Researcher: What does the starting design look like, and how does it sit on its target, a YciI-like protein from Neobacillus?

Target: MEQLYFLETAIPKKENWLQNMTEEEKAVMAQHFAYVNQLFSEGKIFFSGACTDGAMGIIIYQAESYESAFEMFQNDPLVKSGITNTDLHPFKAGHMQ

Starting nanobody: QVQLVESGGGLVQPGGSLRLSCAASGSISSITVRGWYRQAPGKQRELVAHITNTGNTVYADSVKGRFTISRDNAKNTVYLQMNSLKPEDTAVYYCNENDVEYDGDGGYFEIVYVSWGQGTQVTVSS

Modeller: It lies along the target's helix around Ala27 to Gln38. The binder's CDR2 gathers at target Gln31 and reaches Pro77 and Lys80, while CDR3 covers the target from Leu18 to Asn37. Binder Val33 meets target Ala30, Gln31 and Ala34, and framework residues touch target Tyr35, Gln38 and Lys44. Numbering is sequential along each chain, not by an antibody scheme. All structures and binding effects here are computed, not measured.

Researcher: The first candidate is p.Ser29Gly + p.Gly106Thr. Binder Ser29 has no stable contact, and Gly106 only grazes target Gln19. What happens?

Modeller: The pair is predicted to improve binding and becomes the best design so far. Gly29 stays clear and Thr106 only brushes target Leu18 and Gln19, but binder Ile31 now meets target Ala30, and binder Tyr108 meets target Thr52. The loops may settle differently, though neither mutation can be credited alone.

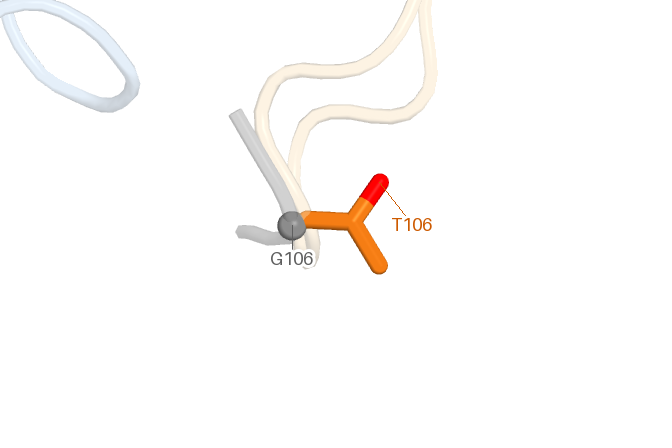
The p.Gly106Thr site, old side chain gray and new orange, with no target residue (blue in these close-ups) near enough to draw. The close-ups each come from a single predicted structure, whose polar contacts are dashed; the text counts only contacts that most of the models share.

Researcher: What about p.Asn56Tyr + p.Ile111His? Asn56 touches target Ala27 and hydrogen-bonds to Gln31, while Ile111 rests on target Phe33 and Asn37.

Modeller: That is expected to hurt. Tyr56 adds target Glu24 but keeps only the backbone bond to Gln31. His111 loses target Asn37, and binder Val100 leaves target Ala30. A polar ring may suit the Phe33 patch poorly, but either mutation could be responsible.

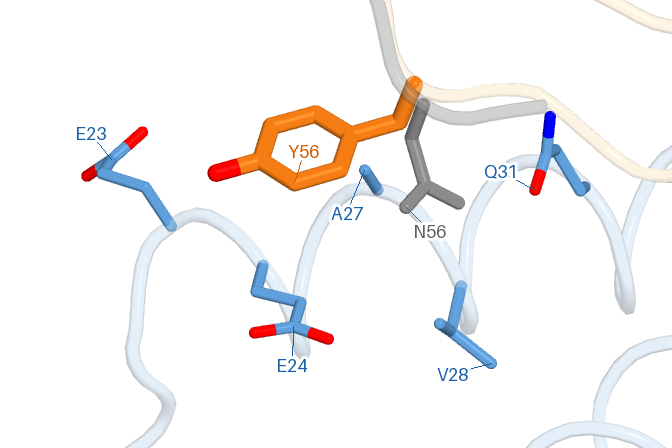
The p.Asn56Tyr mutation beside target Glu24, Ala27, Val28 and Gln31.

Researcher: In CDR3, Val100 sits on target Ala30, and Gly107 skims target Leu18 and Met21. How does p.Val100Pro + p.Gly107Asp fare?

Modeller: It is far inferior by the score, with no reliable pose from which to read contacts. Proline restricts the backbone, and aspartate replaces a flexible glycine with a charge, so either might disturb the loop.

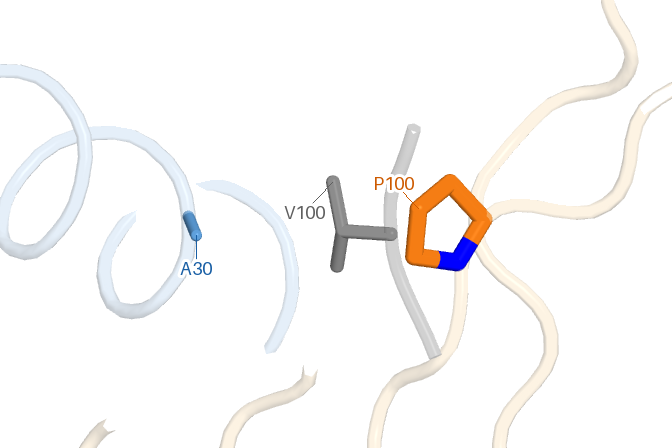
The p.Val100Pro mutation near target Ala30, overlaid on the earlier design's pose.

Researcher: Tyr102 lies against target Lys26 and hydrogen-bonds to the backbone of target Leu18. What does p.Tyr102Phe do?

Modeller: Predicted binding is about unchanged, so tyrosine stays. Phe102 lacks the hydrogen bond but touches target Met21 and Lys26. The hydroxyl seems dispensable while the ring still covers nonpolar surface.

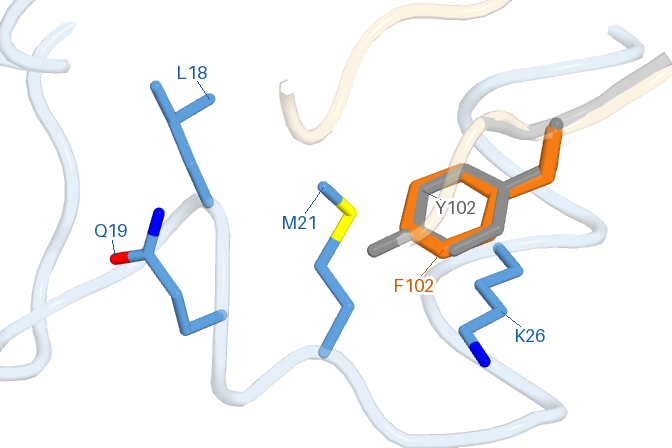
The p.Tyr102Phe mutation among target Leu18, Gln19, Met21 and Lys26.

Researcher: And p.Tyr102His + p.Ile111Tyr, replacing that same tyrosine along with the isoleucine on target Phe33 and Asn37?

Modeller: Together they are predicted to impair binding severely, and no placement is trustworthy. Histidine may be too polar against the carbon chain of target Lys26, or tyrosine too bulky beside Phe33. Both are guesses.

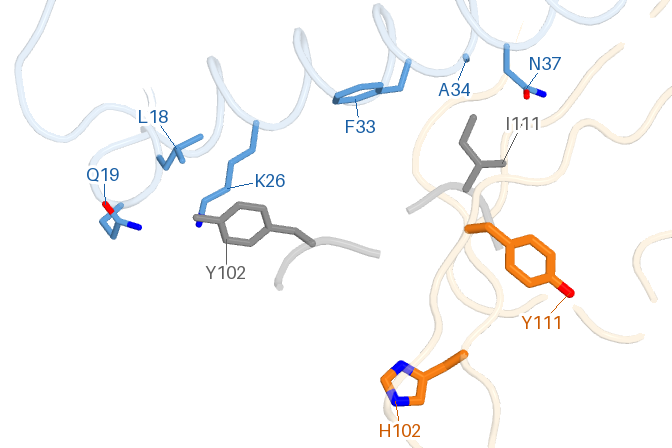
The p.Tyr102His + p.Ile111Tyr mutations on the earlier design's pose, with target Leu18, Lys26, Phe33 and Asn37.

Researcher: Consider p.Val58Thr + p.Ile111Val. Val58 touches target Gln31 and Pro77, and Ile111 still has Phe33 and Asn37.

Modeller: The score is much the same, and neither is kept. Thr58 hydrogen-bonds to target Gln31 and touches Pro77 and Lys80, while binder Asn56 loses its backbone bond to Gln31, perhaps an even trade. Val111 retains both partners, suggesting a smaller aliphatic group suffices.

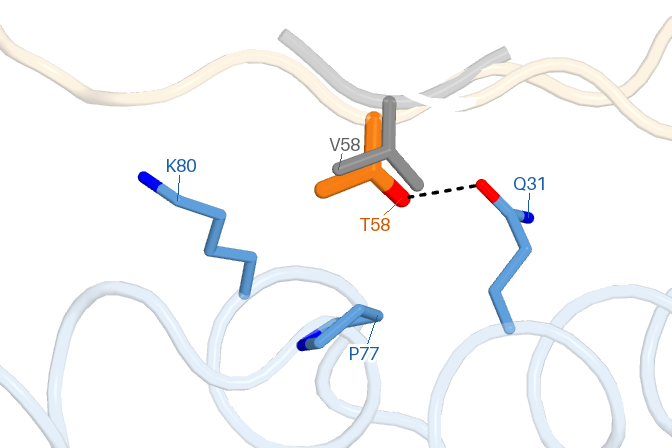
The p.Val58Thr mutation with target Gln31, Pro77 and Lys80.

Researcher: Phe109 spans target Met21, Lys26, Met29 and Phe33. What comes of p.Phe109Val?

Modeller: It is inferior by the score. Val109 holds only target Phe33, although binder Tyr102 picks up Met21. A short, branched side chain probably cannot reach across this patch.

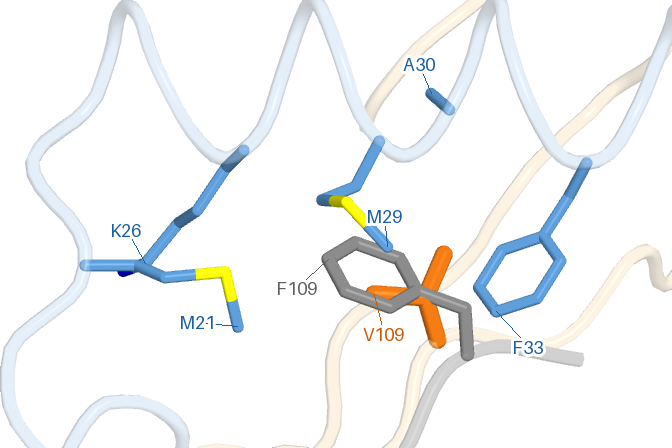
The p.Phe109Val mutation facing target Met21, Lys26, Met29, Ala30 and Phe33.

Researcher: In CDR2, Thr57 grazes target Gln31, and Tyr59 has a backbone hydrogen bond to target Lys80. What of p.Thr57Asn + p.Tyr59Gly?

Modeller: No real change is expected, and the best design so far stands. Asn57 remains marginal and Gly59 only brushes target Lys80, but binder Val58 now leans on that lysine, possibly compensating.

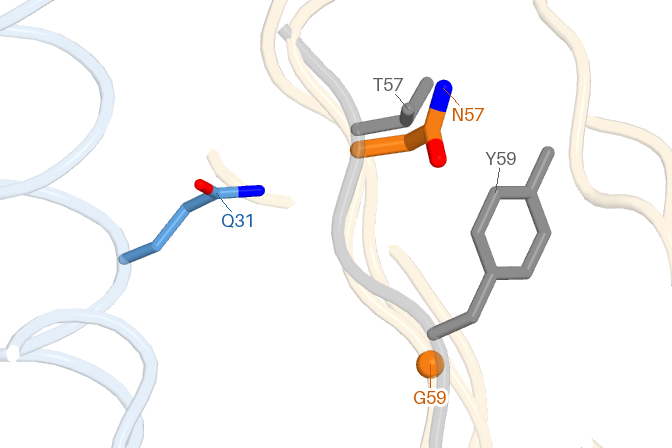
The p.Thr57Asn + p.Tyr59Gly mutations near target Gln31.

Researcher: Now p.Tyr102Phe + p.Thr106Trp. The tyrosine meets target Leu18 and Lys26, and the threonine lightly touches Leu18 and Gln19.

Modeller: This combination is predicted to impair binding. Phe102 again touches target Met21 and Lys26, while Trp106 takes over target Thr52 from binder Tyr108. Since p.Tyr102Phe alone is neutral, the tryptophan is the likelier cause, perhaps by rearranging the loop.

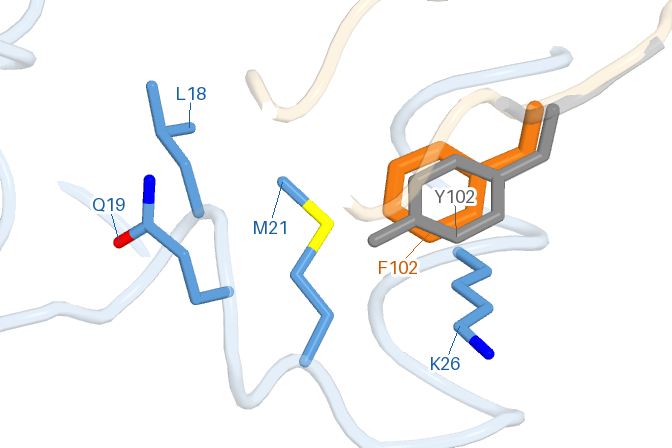
The p.Tyr102Phe mutation with target Leu18, Gln19, Met21 and Lys26.

Researcher: How about p.Asn98Ser + p.Phe109Trp? Asn98 rests on target Ala34, and Phe109 on Met21, Lys26, Met29 and Phe33.

Modeller: Expect that to hurt a great deal. Ser98 hardly reaches target Ala34, Trp109 keeps Met21 and Lys26 but loses Met29 and Phe33, and binder Tyr108 leaves target Thr52. The larger ring may not seat against the helix, though the serine could share the blame.

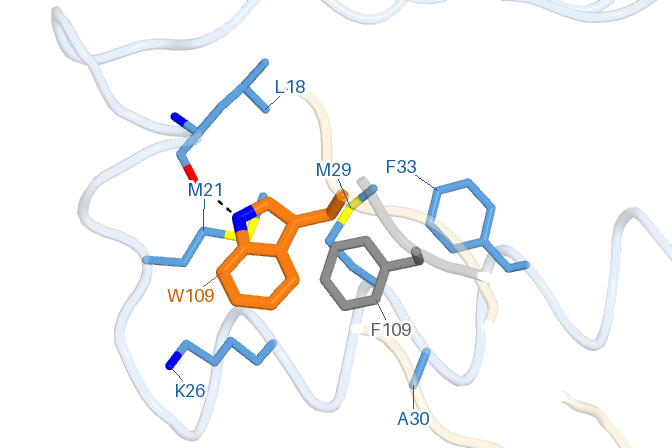
The p.Phe109Trp mutation among target Leu18, Met21, Lys26, Met29, Ala30 and Phe33.

Researcher: What does p.Tyr102Ala do at the position meeting target Leu18 and Lys26?

Modeller: It is predicted to impair binding. Ala102 makes no lasting contact. Given that phenylalanine is tolerated, the cost probably lies in uncovering target Lys26 more than in losing the hydrogen bond.

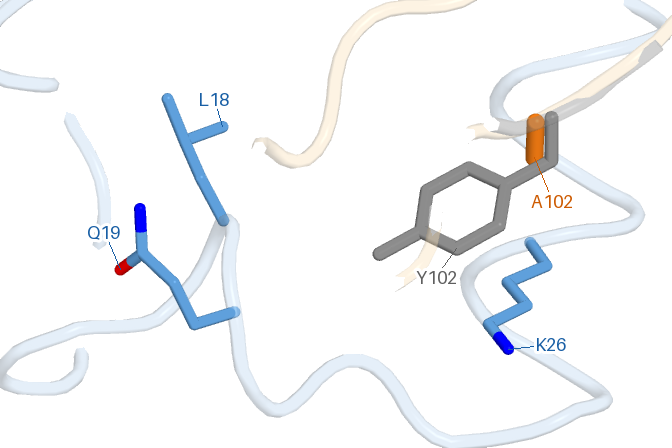
The p.Tyr102Ala mutation opposite target Leu18, Gln19 and Lys26.

Researcher: Take p.Asn56Ile + p.Val58Asn. Asn56 touches target Ala27 and bonds to Gln31, and Val58 lies on Gln31 and Pro77.

Modeller: That is superior by the score and becomes the best design so far. Ile56 covers target Glu24 and Ala27, keeping the backbone bond to Gln31. Asn58 stays on target Pro77 and hydrogen-bonds to Lys80. Nonpolar carbon plausibly suits the alanine, and an amide the lysine, but their contributions cannot be separated.

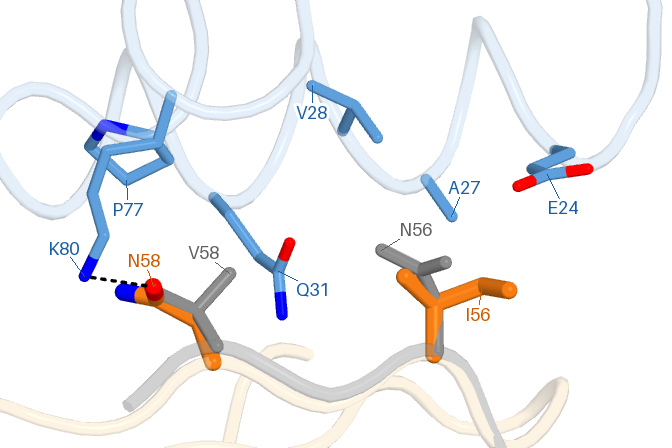
The p.Asn56Ile + p.Val58Asn mutations with target Glu24, Ala27, Gln31, Pro77 and Lys80.

Researcher: Binder Thr54 just reaches target Ala27, and binder Tyr108 now only grazes target Thr52. What follows from p.Thr54Pro + p.Tyr108Phe?

Modeller: They are expected to hurt. Pro54 remains marginal and Phe108 settles on target Thr52. Binder Ile31 gains target Lys26, and binder His50 a backbone bond with target Gln31. These added contacts do not explain the decline.

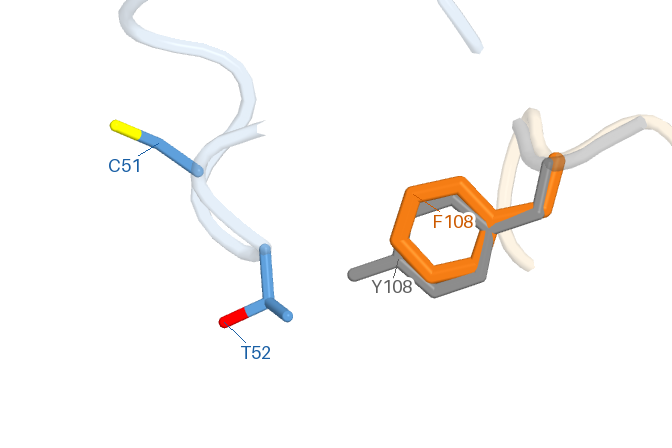
The p.Tyr108Phe mutation beside target Cys51 and Thr52.

Researcher: In CDR1, Ile31 touches target Ala30. What about p.Ile31Leu?

Modeller: By the score, it is inferior. Leu31 still touches target Ala30, so the contacts offer no explanation. Isoleucine's branching close to the backbone may help shape the loop.

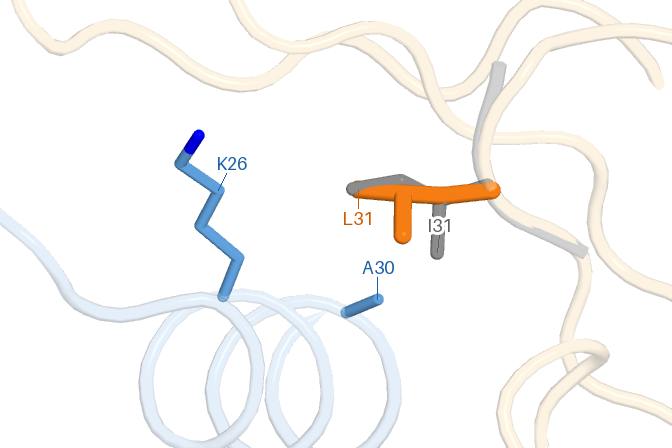
The p.Ile31Leu mutation near target Lys26 and Ala30.

Researcher: And p.Ile31Leu + p.Asn58Gly, which also replaces the asparagine touching target Pro77 and bonding to Lys80?

Modeller: This too is predicted to impair binding. Leu31 keeps target Ala30, while Gly58 only skims Gln31. Binder His50 gains target Pro77 and a bond to Gln31, and binder Thr106 loses a backbone bond to target Gln19. Leucine already hurts alone, so the glycine's share is unclear.

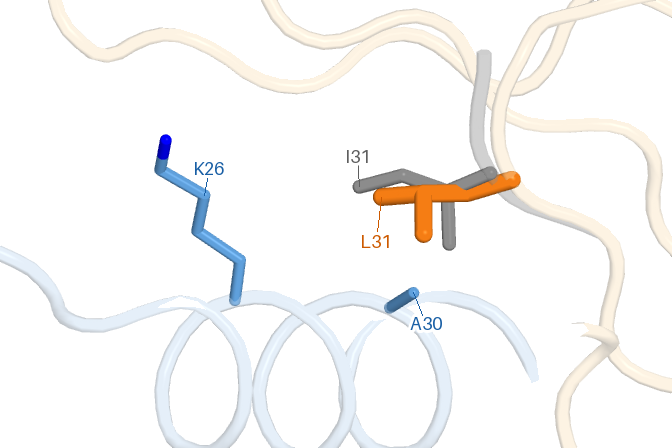
The p.Ile31Leu mutation with target Lys26 and Ala30.

Researcher: Thr106 has that backbone bond to target Gln19, and Gly107 brushes Leu18 and Gln19. How does p.Thr106Ile + p.Gly107Ser compare?

Modeller: It comes out level by the score and is not kept. Ile106 loses steady contact, but Ser107 rests on target Leu18 and Gln19. Binder Tyr102 gains target Met21, and binder Tyr108 gains target Phe33 and Ala50. The loop seems to exchange contacts without net benefit.

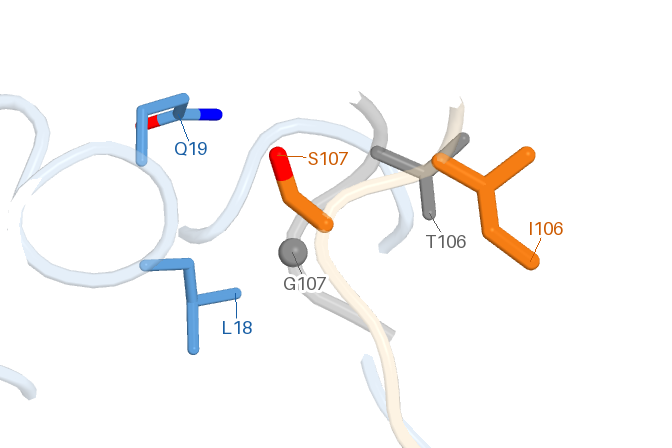
The p.Thr106Ile + p.Gly107Ser mutations beside target Leu18 and Gln19.

Researcher: What about p.Asn58Lys + p.Phe109Ile? Asn58 holds target Pro77 and Lys80, and Phe109 holds Met21, Lys26, Met29 and Phe33.

Modeller: A large loss of binding is predicted, and the pose is too uncertain to interpret. Lys58 might repel target Lys80, and isoleucine branches like the unfavorable valine at 109. Either could contribute.

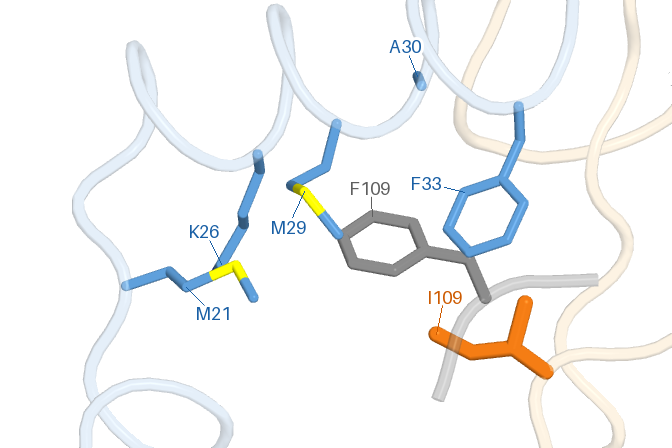
The p.Phe109Ile mutation on the earlier design's pose, facing target Met21, Lys26, Met29, Ala30 and Phe33.

Researcher: Next is p.Tyr102Met + p.Gly104Pro. Tyr102 meets target Leu18 and Lys26, while Gly104 grazes Gln19.

Modeller: They are expected neither to help nor to hurt, so they are left out. Met102 stays on target Lys26 without the Leu18 bond, Pro104 has no stable partner, and binder Thr106 loses its bond to target Gln19. A long nonpolar chain can apparently replace the ring at 102.

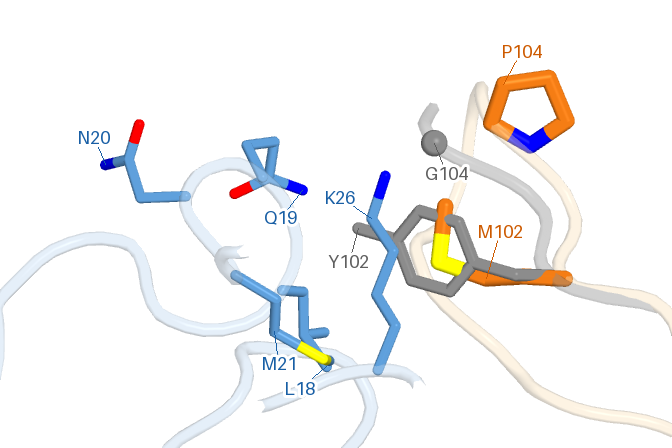
The p.Tyr102Met + p.Gly104Pro mutations near target Leu18, Gln19, Met21 and Lys26.

Researcher: What does p.Phe109Gln do to the position lying across target Met21, Lys26, Met29 and Phe33?

Modeller: It is predicted to improve binding and is carried forward. Gln109 lies against target Met29, Ala30 and Phe33 and hydrogen-bonds to the backbone of Lys26 and Ala30. Binder Ile31 gains target Lys26 and binder Asp105 a backbone bond to target Gln19, while binder Tyr102 loses its Leu18 bond. Glutamine's slender chain probably preserves packing while its amide adds bonds that phenylalanine cannot make.

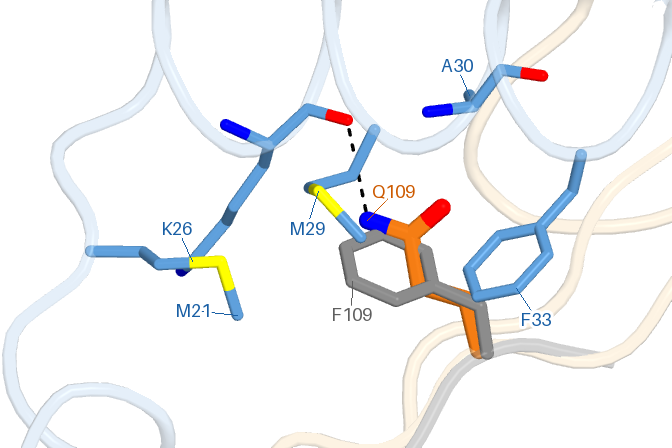
The p.Phe109Gln mutation with target Met21, Lys26, Met29, Ala30 and Phe33.

Researcher: Which design is best overall?

Modeller: The one carrying p.Ser29Gly + p.Asn56Ile + p.Val58Asn + p.Gly106Thr + p.Phe109Gln. It is far superior to the start by the score, and its predicted interface is confident.

Final nanobody: QVQLVESGGGLVQPGGSLRLSCAASGSIGSITVRGWYRQAPGKQRELVAHITNTGITNYADSVKGRFTISRDNAKNTVYLQMNSLKPEDTAVYYCNENDVEYDGDTGYQEIVYVSWGQGTQVTVSS

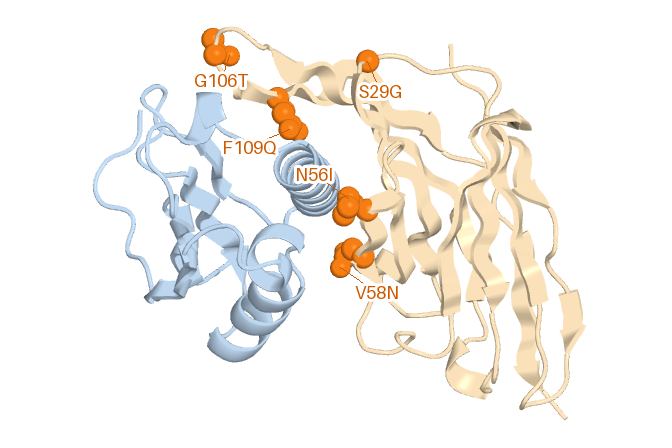
The final complex, target pale blue and binder pale orange, with side chains that differ from the start as orange spheres.

Researcher: So what does this target want from a binder?

Modeller: The predictions favor close coverage of the target helix from Glu24 to Gln38. At binder position 109, they prefer glutamine, which both packs and bonds to the target backbone. Position 102 does best with a sizeable side chain on target Lys26, such as tyrosine, phenylalanine or methionine. Isoleucine suits position 31, and isoleucine or valine suits 111 beside target Phe33. In CDR2, Ile56 on target Ala27 and Asn58 at target Lys80 are favored as a pair. Binder Val33, His50 and Thr52 surround target Gln31, though no candidate varies them.

The predictions argue against valine at 109, alanine at 102 and leucine at 31. With less certainty, because they appear only in pairs, they also disfavor tryptophan at 106 or 109, isoleucine at 109, histidine at 102, rings at 111, proline at 100, aspartate at 107, and lysine at 58 facing target Lys80.